Q: An aspartate sits beside a patch of hydrophobic side chains on the target, a ChrR-like cupin domain-containing protein. How do changes to a minibinder fare at that site?

The target's sequence: MALPEVINHQDFLLTLNTNEEQIIKDALPGVDVYPLFLDPENGIWVIRAKFKPGITLPKHFHTGVVHFYTLAGRWNYLEYPDQPQTAGSYLYEPGGSIHTFHCPADSEGADGVMVITGVNVNFDADGNFMFIMDAGWIEQAVVAAAKAQGFTARYIKPGAQARMSDAE

The starting minibinder, which carries every mutation: EETEAERIIRAALEAADDRFAGNEDYRRRKDSIIRFLRRYLASAYGEDGFGPRRYSERAFRNVALREVKFFLAHPEEFEDVFERFE

Folding the sequences together gives this model.
């Protein structure tokens, strides 16, 4: 069955190969990021992140589902010490799950791809609210960090005609 | 006088009222949800030059409806996180 001609269909696919892209260093302390797809309006964000050994990120919960696929290294949530994540691990995180990312100091770090829906509500070590992170927050952070590092962040932006962030 | 951020939140809450008017939990929890959405704008976009102008009223309406749906599906403690510290 052919697609209806009256639908305004995008005629091409958009590709990013992170091995050919420049990583944004320290988009968060100890976290280097490749942005892939950032959609603040629909609350969907896709990133590849590299986590340095020894970091612990703020405790948080998500207001949506997270799909976390680990490409390399080793990490775990502190609340789930019996669930180490290594190359090939797929982690399903339901909305409302409260957890604390930890990358052991005796590891090589961690490298993974995340498809994130909604926001992260982040708390400090004492349980006090810190800030809310969403696709727009990440977009602002990677754009600013890339500019400070001398290049333009390259990622896919949503729309009826989705575009690369650096397209005319 | 009403700021741009206040206009955006008011419009989003009008949309939430329309969508969730029959939901008693929404009506009871609305004040906590307002506090969350105000912190959302302040936190997600920063107040140091990025204010609510990064979102249109329509865009933040969609964000707000999504977040309200999440909170109504979860215990009210999730929206009240700010009161534990103030």

A: Structures and binding changes alike are computed by a structure prediction model, not measured.

Q: What happens with Tyr40→Glu and Val81→Pro?

A: Tyr40, in helix 2, lies against target Val119 and Ile132 and hydrogen-bonds to the aspartate, Asp134. Val81, in helix 4, touches target Phe123. Predicted affinity is far lower, and no reliable pose emerges. Glutamate may repel Asp134, and proline may break its helix.

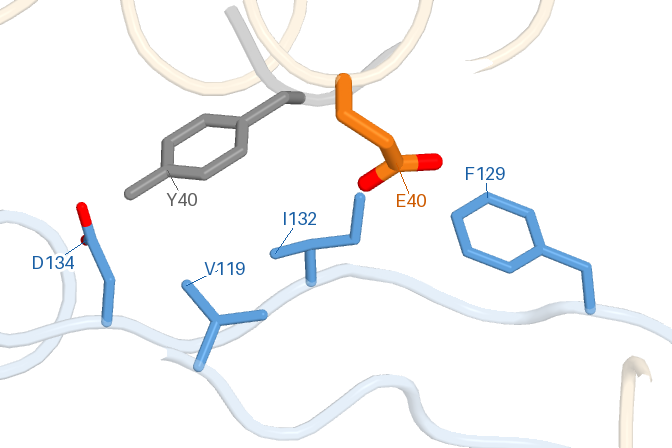
Tyr40→Glu laid onto the earlier pose, old side chain gray and new orange, with target Val119, Phe129, Ile132 and Asp134 in blue. Each close-up shows one of several predicted models, with close polar atoms joined by dashes; the text counts only contacts that most of the models share.

Q: And Ser43→Phe with Glu67→Met?

A: Ser43 touches target Phe131 and Ile132, bonding to the latter's backbone; Glu67 hydrogen-bonds to target Thr63. The pair is predicted to destabilize the complex severely. Its placement is uncertain, but neither replacement can supply those side-chain hydrogen bonds.

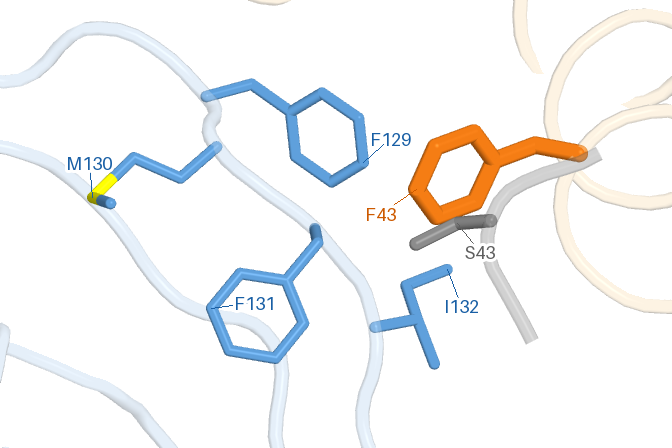
Ser43→Phe near target Phe129, Met130, Phe131 and Ile132.

Q: What about His74→Arg?

A: This loop histidine hydrogen-bonds to the backbone of target Gly95. Predicted affinity is higher, making this the best design so far. Arginine keeps the bond and also rests against Gly95, perhaps through its longer reach. Elsewhere, binder Arg54 gains a salt bridge to target Asp134.

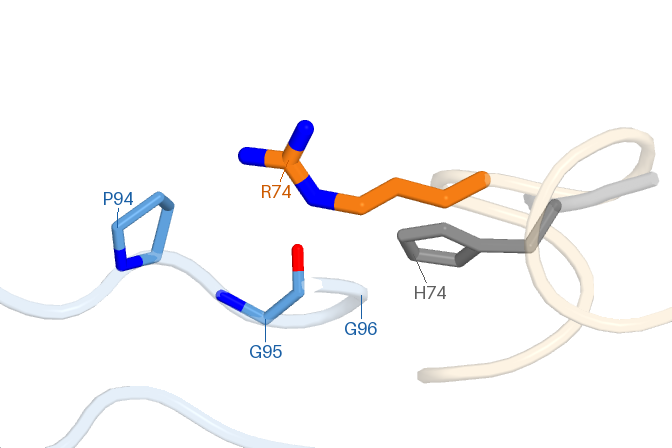
His74→Arg beside target Pro94, Gly95 and Gly96.

Q: How do Phe50→Met and Asp80→Glu fare on top of Arg74?

A: Loop residue Phe50 sits against target Phe131 and Trp137, while Asp80 has no lasting target contact. The mutant is expected to hurt binding and is dropped. Neither new residue holds onto the target, and Arg54's salt bridge disappears. Lost aromatic packing is a plausible cause.

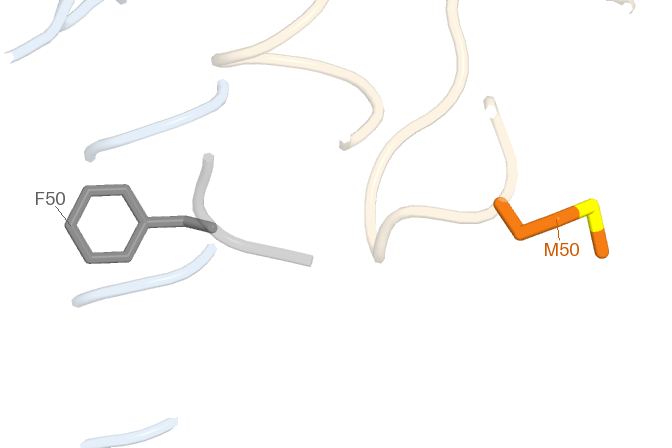
Phe50→Met, with the old binder laid onto the new pose and no target residue close enough to draw.

Q: What does Asp48→Leu do?

A: Asp48, in a loop, makes no consistent contact with the target. The mutation is predicted to be tolerated, with little change, and is not kept. Leucine reaches target Gly136, Trp137 and Gln140, but losing the Phe50–Phe131 contact and Arg54's salt bridge may cancel the gain.

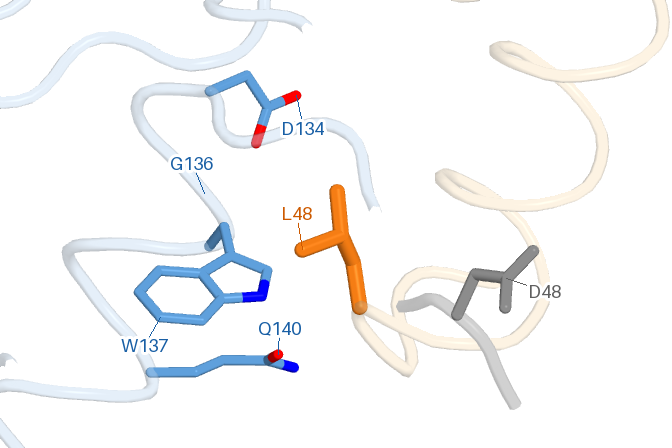
Asp48→Leu near target Asp134, Gly136, Trp137 and Gln140, with the old binder laid onto the new pose.

Q: And Ala59→Ile with Phe70→Met?

A: Both are in helix 3, Ala59 against target Glu41 and Phe70 against target Thr63 and Gly64. The pair is predicted to be advantageous and joins Arg74 in the best design so far. Ile59 still touches Glu41, which gains a salt bridge from binder Arg58. Met70 extends to target Thr117 and Gly118. A flexible chain may fit there better than a ring, though either mutation could be responsible.

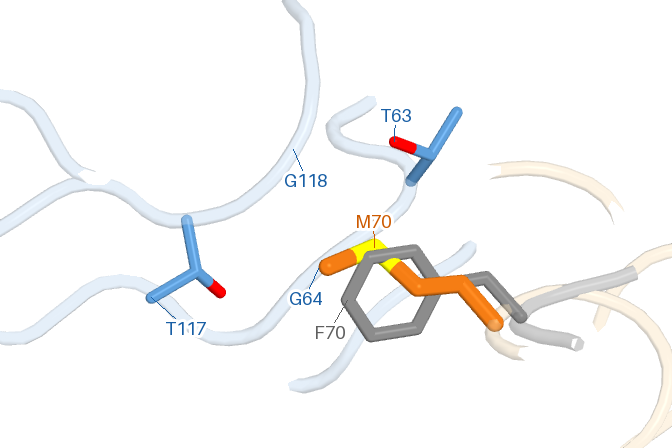
Phe70→Met with target Thr63, Gly64, Thr117 and Gly118.

Q: What follows from Phe36→Ser?

A: Phe36, in helix 2, contacts target Val121 and Ile132. Predicted affinity falls sharply, leaving no dependable pose. A small polar residue probably cannot fill the ring's space, at the interface or within the binder's fold.

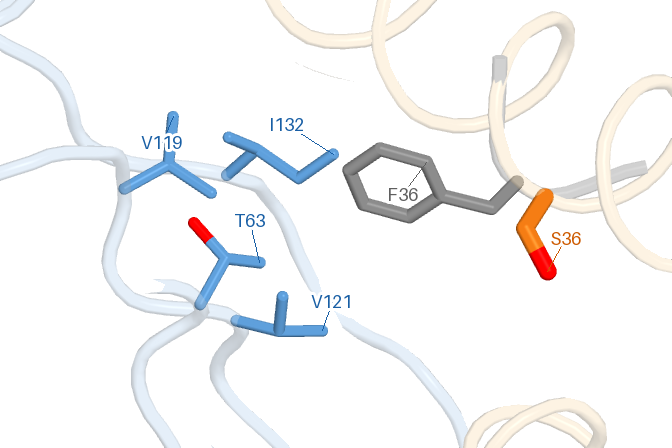
Phe36→Ser near target Thr63, Val119, Val121 and Ile132.

Q: What if Asp48→Leu comes with Val81→Ile?

A: Asp48 still has no regular partner, and Val81 now touches target Phe61 and Ile98. This combination is expected to hurt binding. Leu48 only grazes target Ile132, while Ile81 adds target Gly96. The contacts leave the loss unexplained.

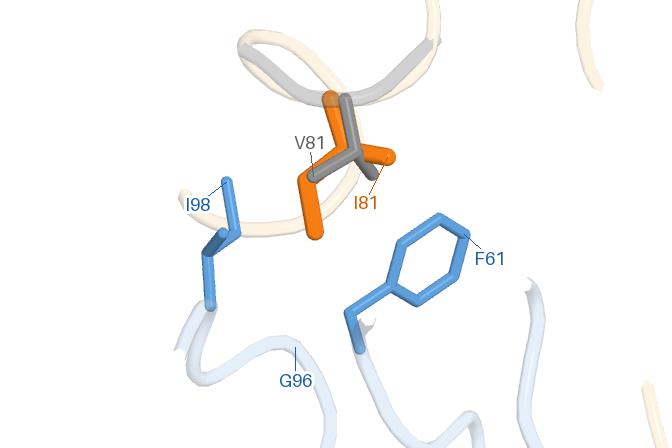
Val81→Ile beside target Phe61, Gly96 and Ile98.

Q: How about Asn62→Lys?

A: Asn62, in helix 3, hydrogen-bonds to target Glu41. Predicted affinity is lower. Lysine forms a salt bridge with Glu41 and bonds to target Asn42, but the binder shifts, losing the Arg54–Asp134 salt bridge and Tyr55's hold on target Gly136. The new charge pair may cost more than it brings.

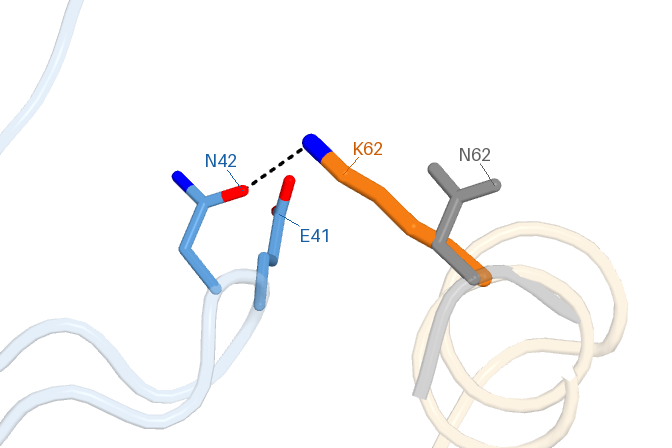
Asn62→Lys with target Glu41 and Asn42.

Q: And Gly51→Pro with Asp80→Glu?

A: Neither old residue touches the target consistently. The mutant is predicted to stabilize the complex greatly and becomes the best design so far. Pro51 just brushes target Gln140, and Glu80 stays clear. Binder Arg53, however, takes over the Asp134 salt bridge from Arg54 and bonds to target Ile132's backbone, while binder Asp48 meets target Phe131. Proline may stiffen the loop in a useful shape, although its effect is not isolated.

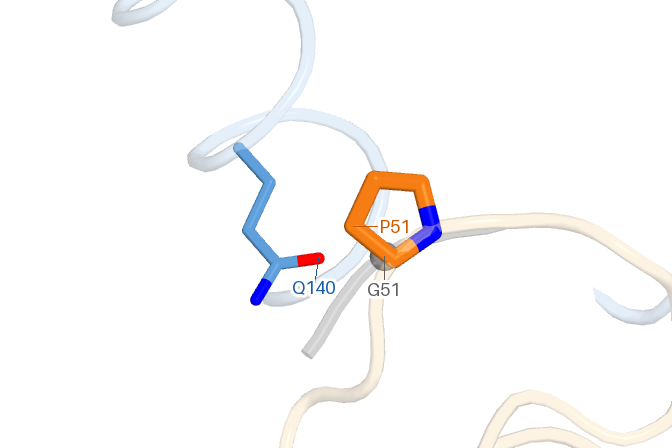
Gly51→Pro near target Gln140.

Q: On that design, what do Asp48→Leu and Arg84→Pro do?

A: Asp48 now leans on target Phe131; Arg84, in helix 4, has no stable target contact. Together the mutations are predicted to be very damaging. Leu48 adds target Trp137, but Arg74 loses its bond to Gly95. Proline may distort helix 4, though leucine could also suit the altered loop poorly.

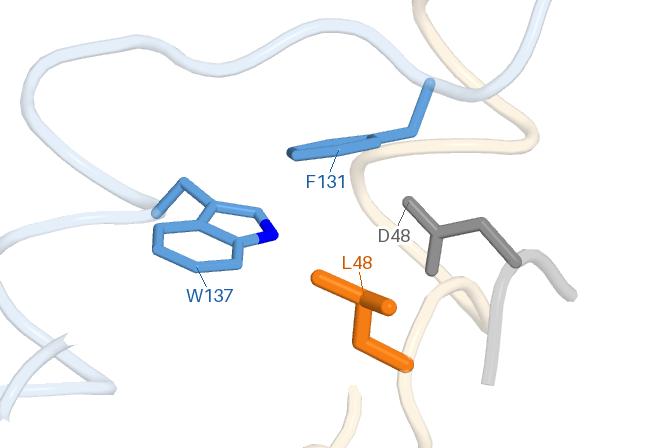
Asp48→Leu with target Phe131 and Trp137, the old binder laid onto the new pose.

Q: What about Arg39→Gly and Glu67→Phe?

A: Arg39 lies against target Phe129, and Glu67 bonds to target Thr63. Predicted affinity is much lower, with no trustworthy pose. Glycine removes packing and may loosen helix 2, while phenylalanine cannot replace the hydrogen bond.

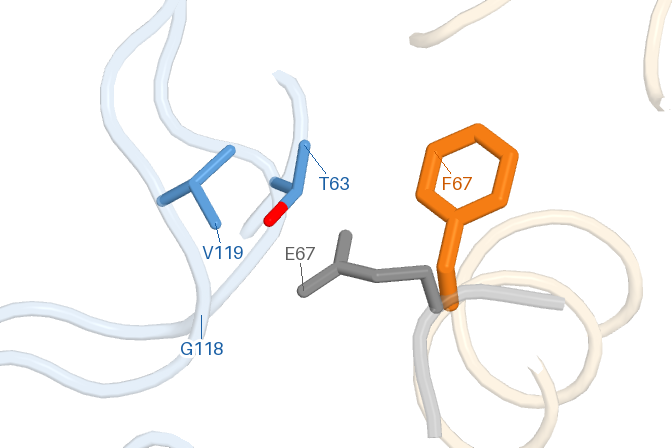
Glu67→Phe laid onto the earlier pose, near target Thr63, Gly118 and Val119.

Q: And Ser56→Thr?

A: Ser56 is a loop residue without a persistent target partner. The mutation is expected to hurt binding. Threonine finds no partner either, so the contacts offer no explanation.

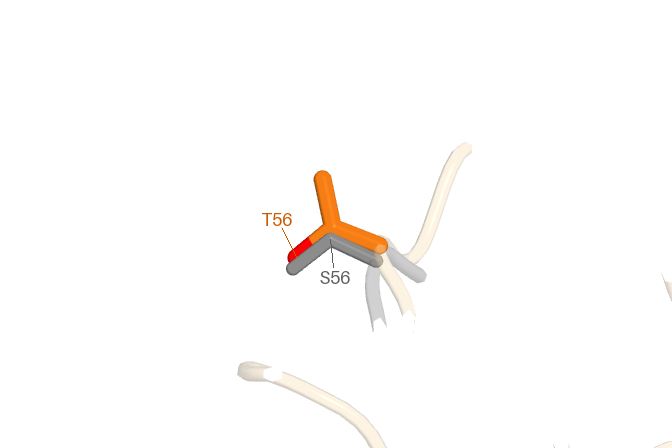
Ser56→Thr, with no target residue close enough to draw.

Q: How do Glu24→Ala and Ser43→Thr fare?

A: Glu24 stays off the target, and Ser43 now only skims target Ile132. The pair is predicted to destabilize the complex strongly. Ala24 makes no contact, Thr43 lightly touches target Ile132 and Trp137, and Arg53 loses its backbone bond to Ile132. The added methyl might crowd that spot.

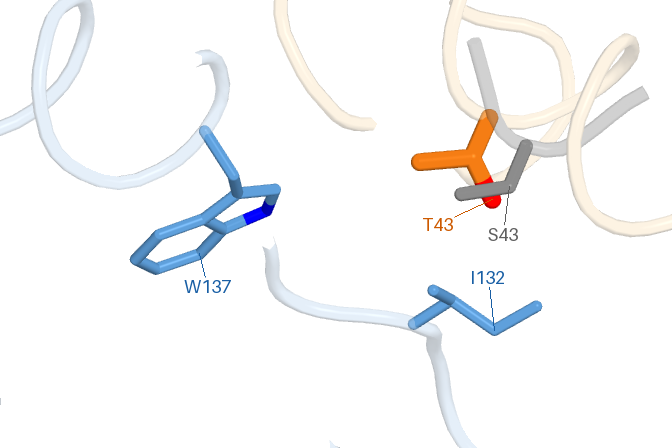
Ser43→Thr near target Ile132 and Trp137.

Q: What comes of Arg74→Gly with Phe85→Leu?

A: Arg74 bonds to target Gly95, and Phe85 rests on target Val121 and Phe129. Predicted affinity is lower. Both positions lose their hold, probably because the smaller residues fall short.

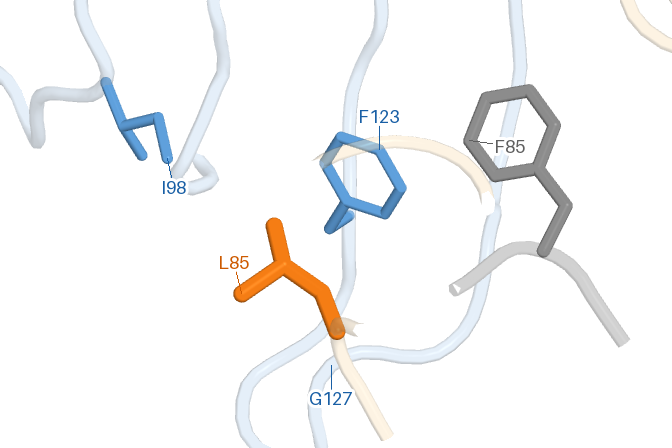
Phe85→Leu near target Ile98, Phe123 and Gly127, with the old binder laid onto the new pose.

Q: And Arg53→Phe with Arg58→Asn?

A: Arg53 bonds to target Ile132 and Asp134 and lies against Gly136 and Trp137; Arg58 pairs with target Glu41. The mutant is predicted to be damaging. Phe53 spreads over target Asp134, Gly136, Trp137 and Gln140, while Asn58 hardly reaches Glu41. Packing apparently cannot make up for the two lost salt bridges.

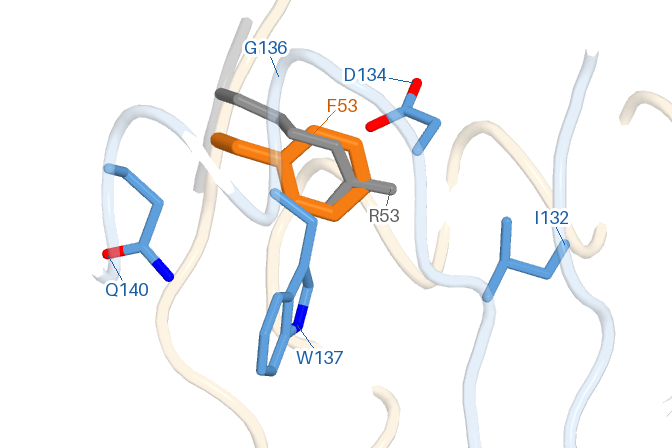
Arg53→Phe with target Ile132, Asp134, Gly136, Trp137 and Gln140.

Q: Which design is best overall?

A: The one carrying Gly51→Pro, Ala59→Ile, Phe70→Met, His74→Arg and Asp80→Glu. Its predicted affinity is far higher than at the start, and its modelled interface is confident.

Its sequence: EETEAERIIRAALEAADDRFAGNEDYRRRKDSIIRFLRRYLASAYGEDGFPPRRYSERIFRNVALREVKMFLARPEEFEEVFERFE

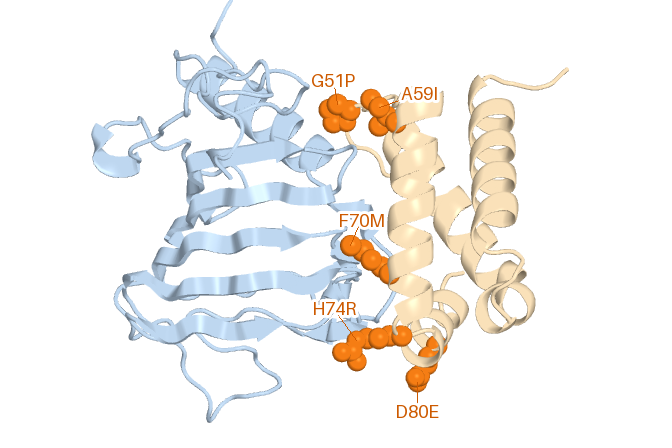
The final complex, with the target pale blue, the binder pale orange and the mutated side chains as orange spheres.

Q: What does this target want from a binder?

A: The predictions favor polar partners for its acidic residues: binder Tyr40, Arg53 and Tyr55 at target Asp134, and binder Arg58 and Asn62 at target Glu41. Binder Glu67 and Arg74 supply hydrogen bonds to target Thr63 and Gly95.

They also favor hydrophobic cover: binder Phe50 on target Phe131 and Trp137, Met70 by target Thr117 and Gly118, and Phe78, Val81, Phe82 and Phe85 across target Phe61, Val121, Phe123 and Phe129. The binder appears to do best with a large hydrophobic residue at 36, serine at 43 and 56, and proline in the loop at 51.

They disfavor proline within helix 4, lysine at 62, and trading polar bonds for hydrophobic bulk, although much of this evidence comes from paired mutations. Extra contacts at one position can come with no predicted gain when others are lost elsewhere.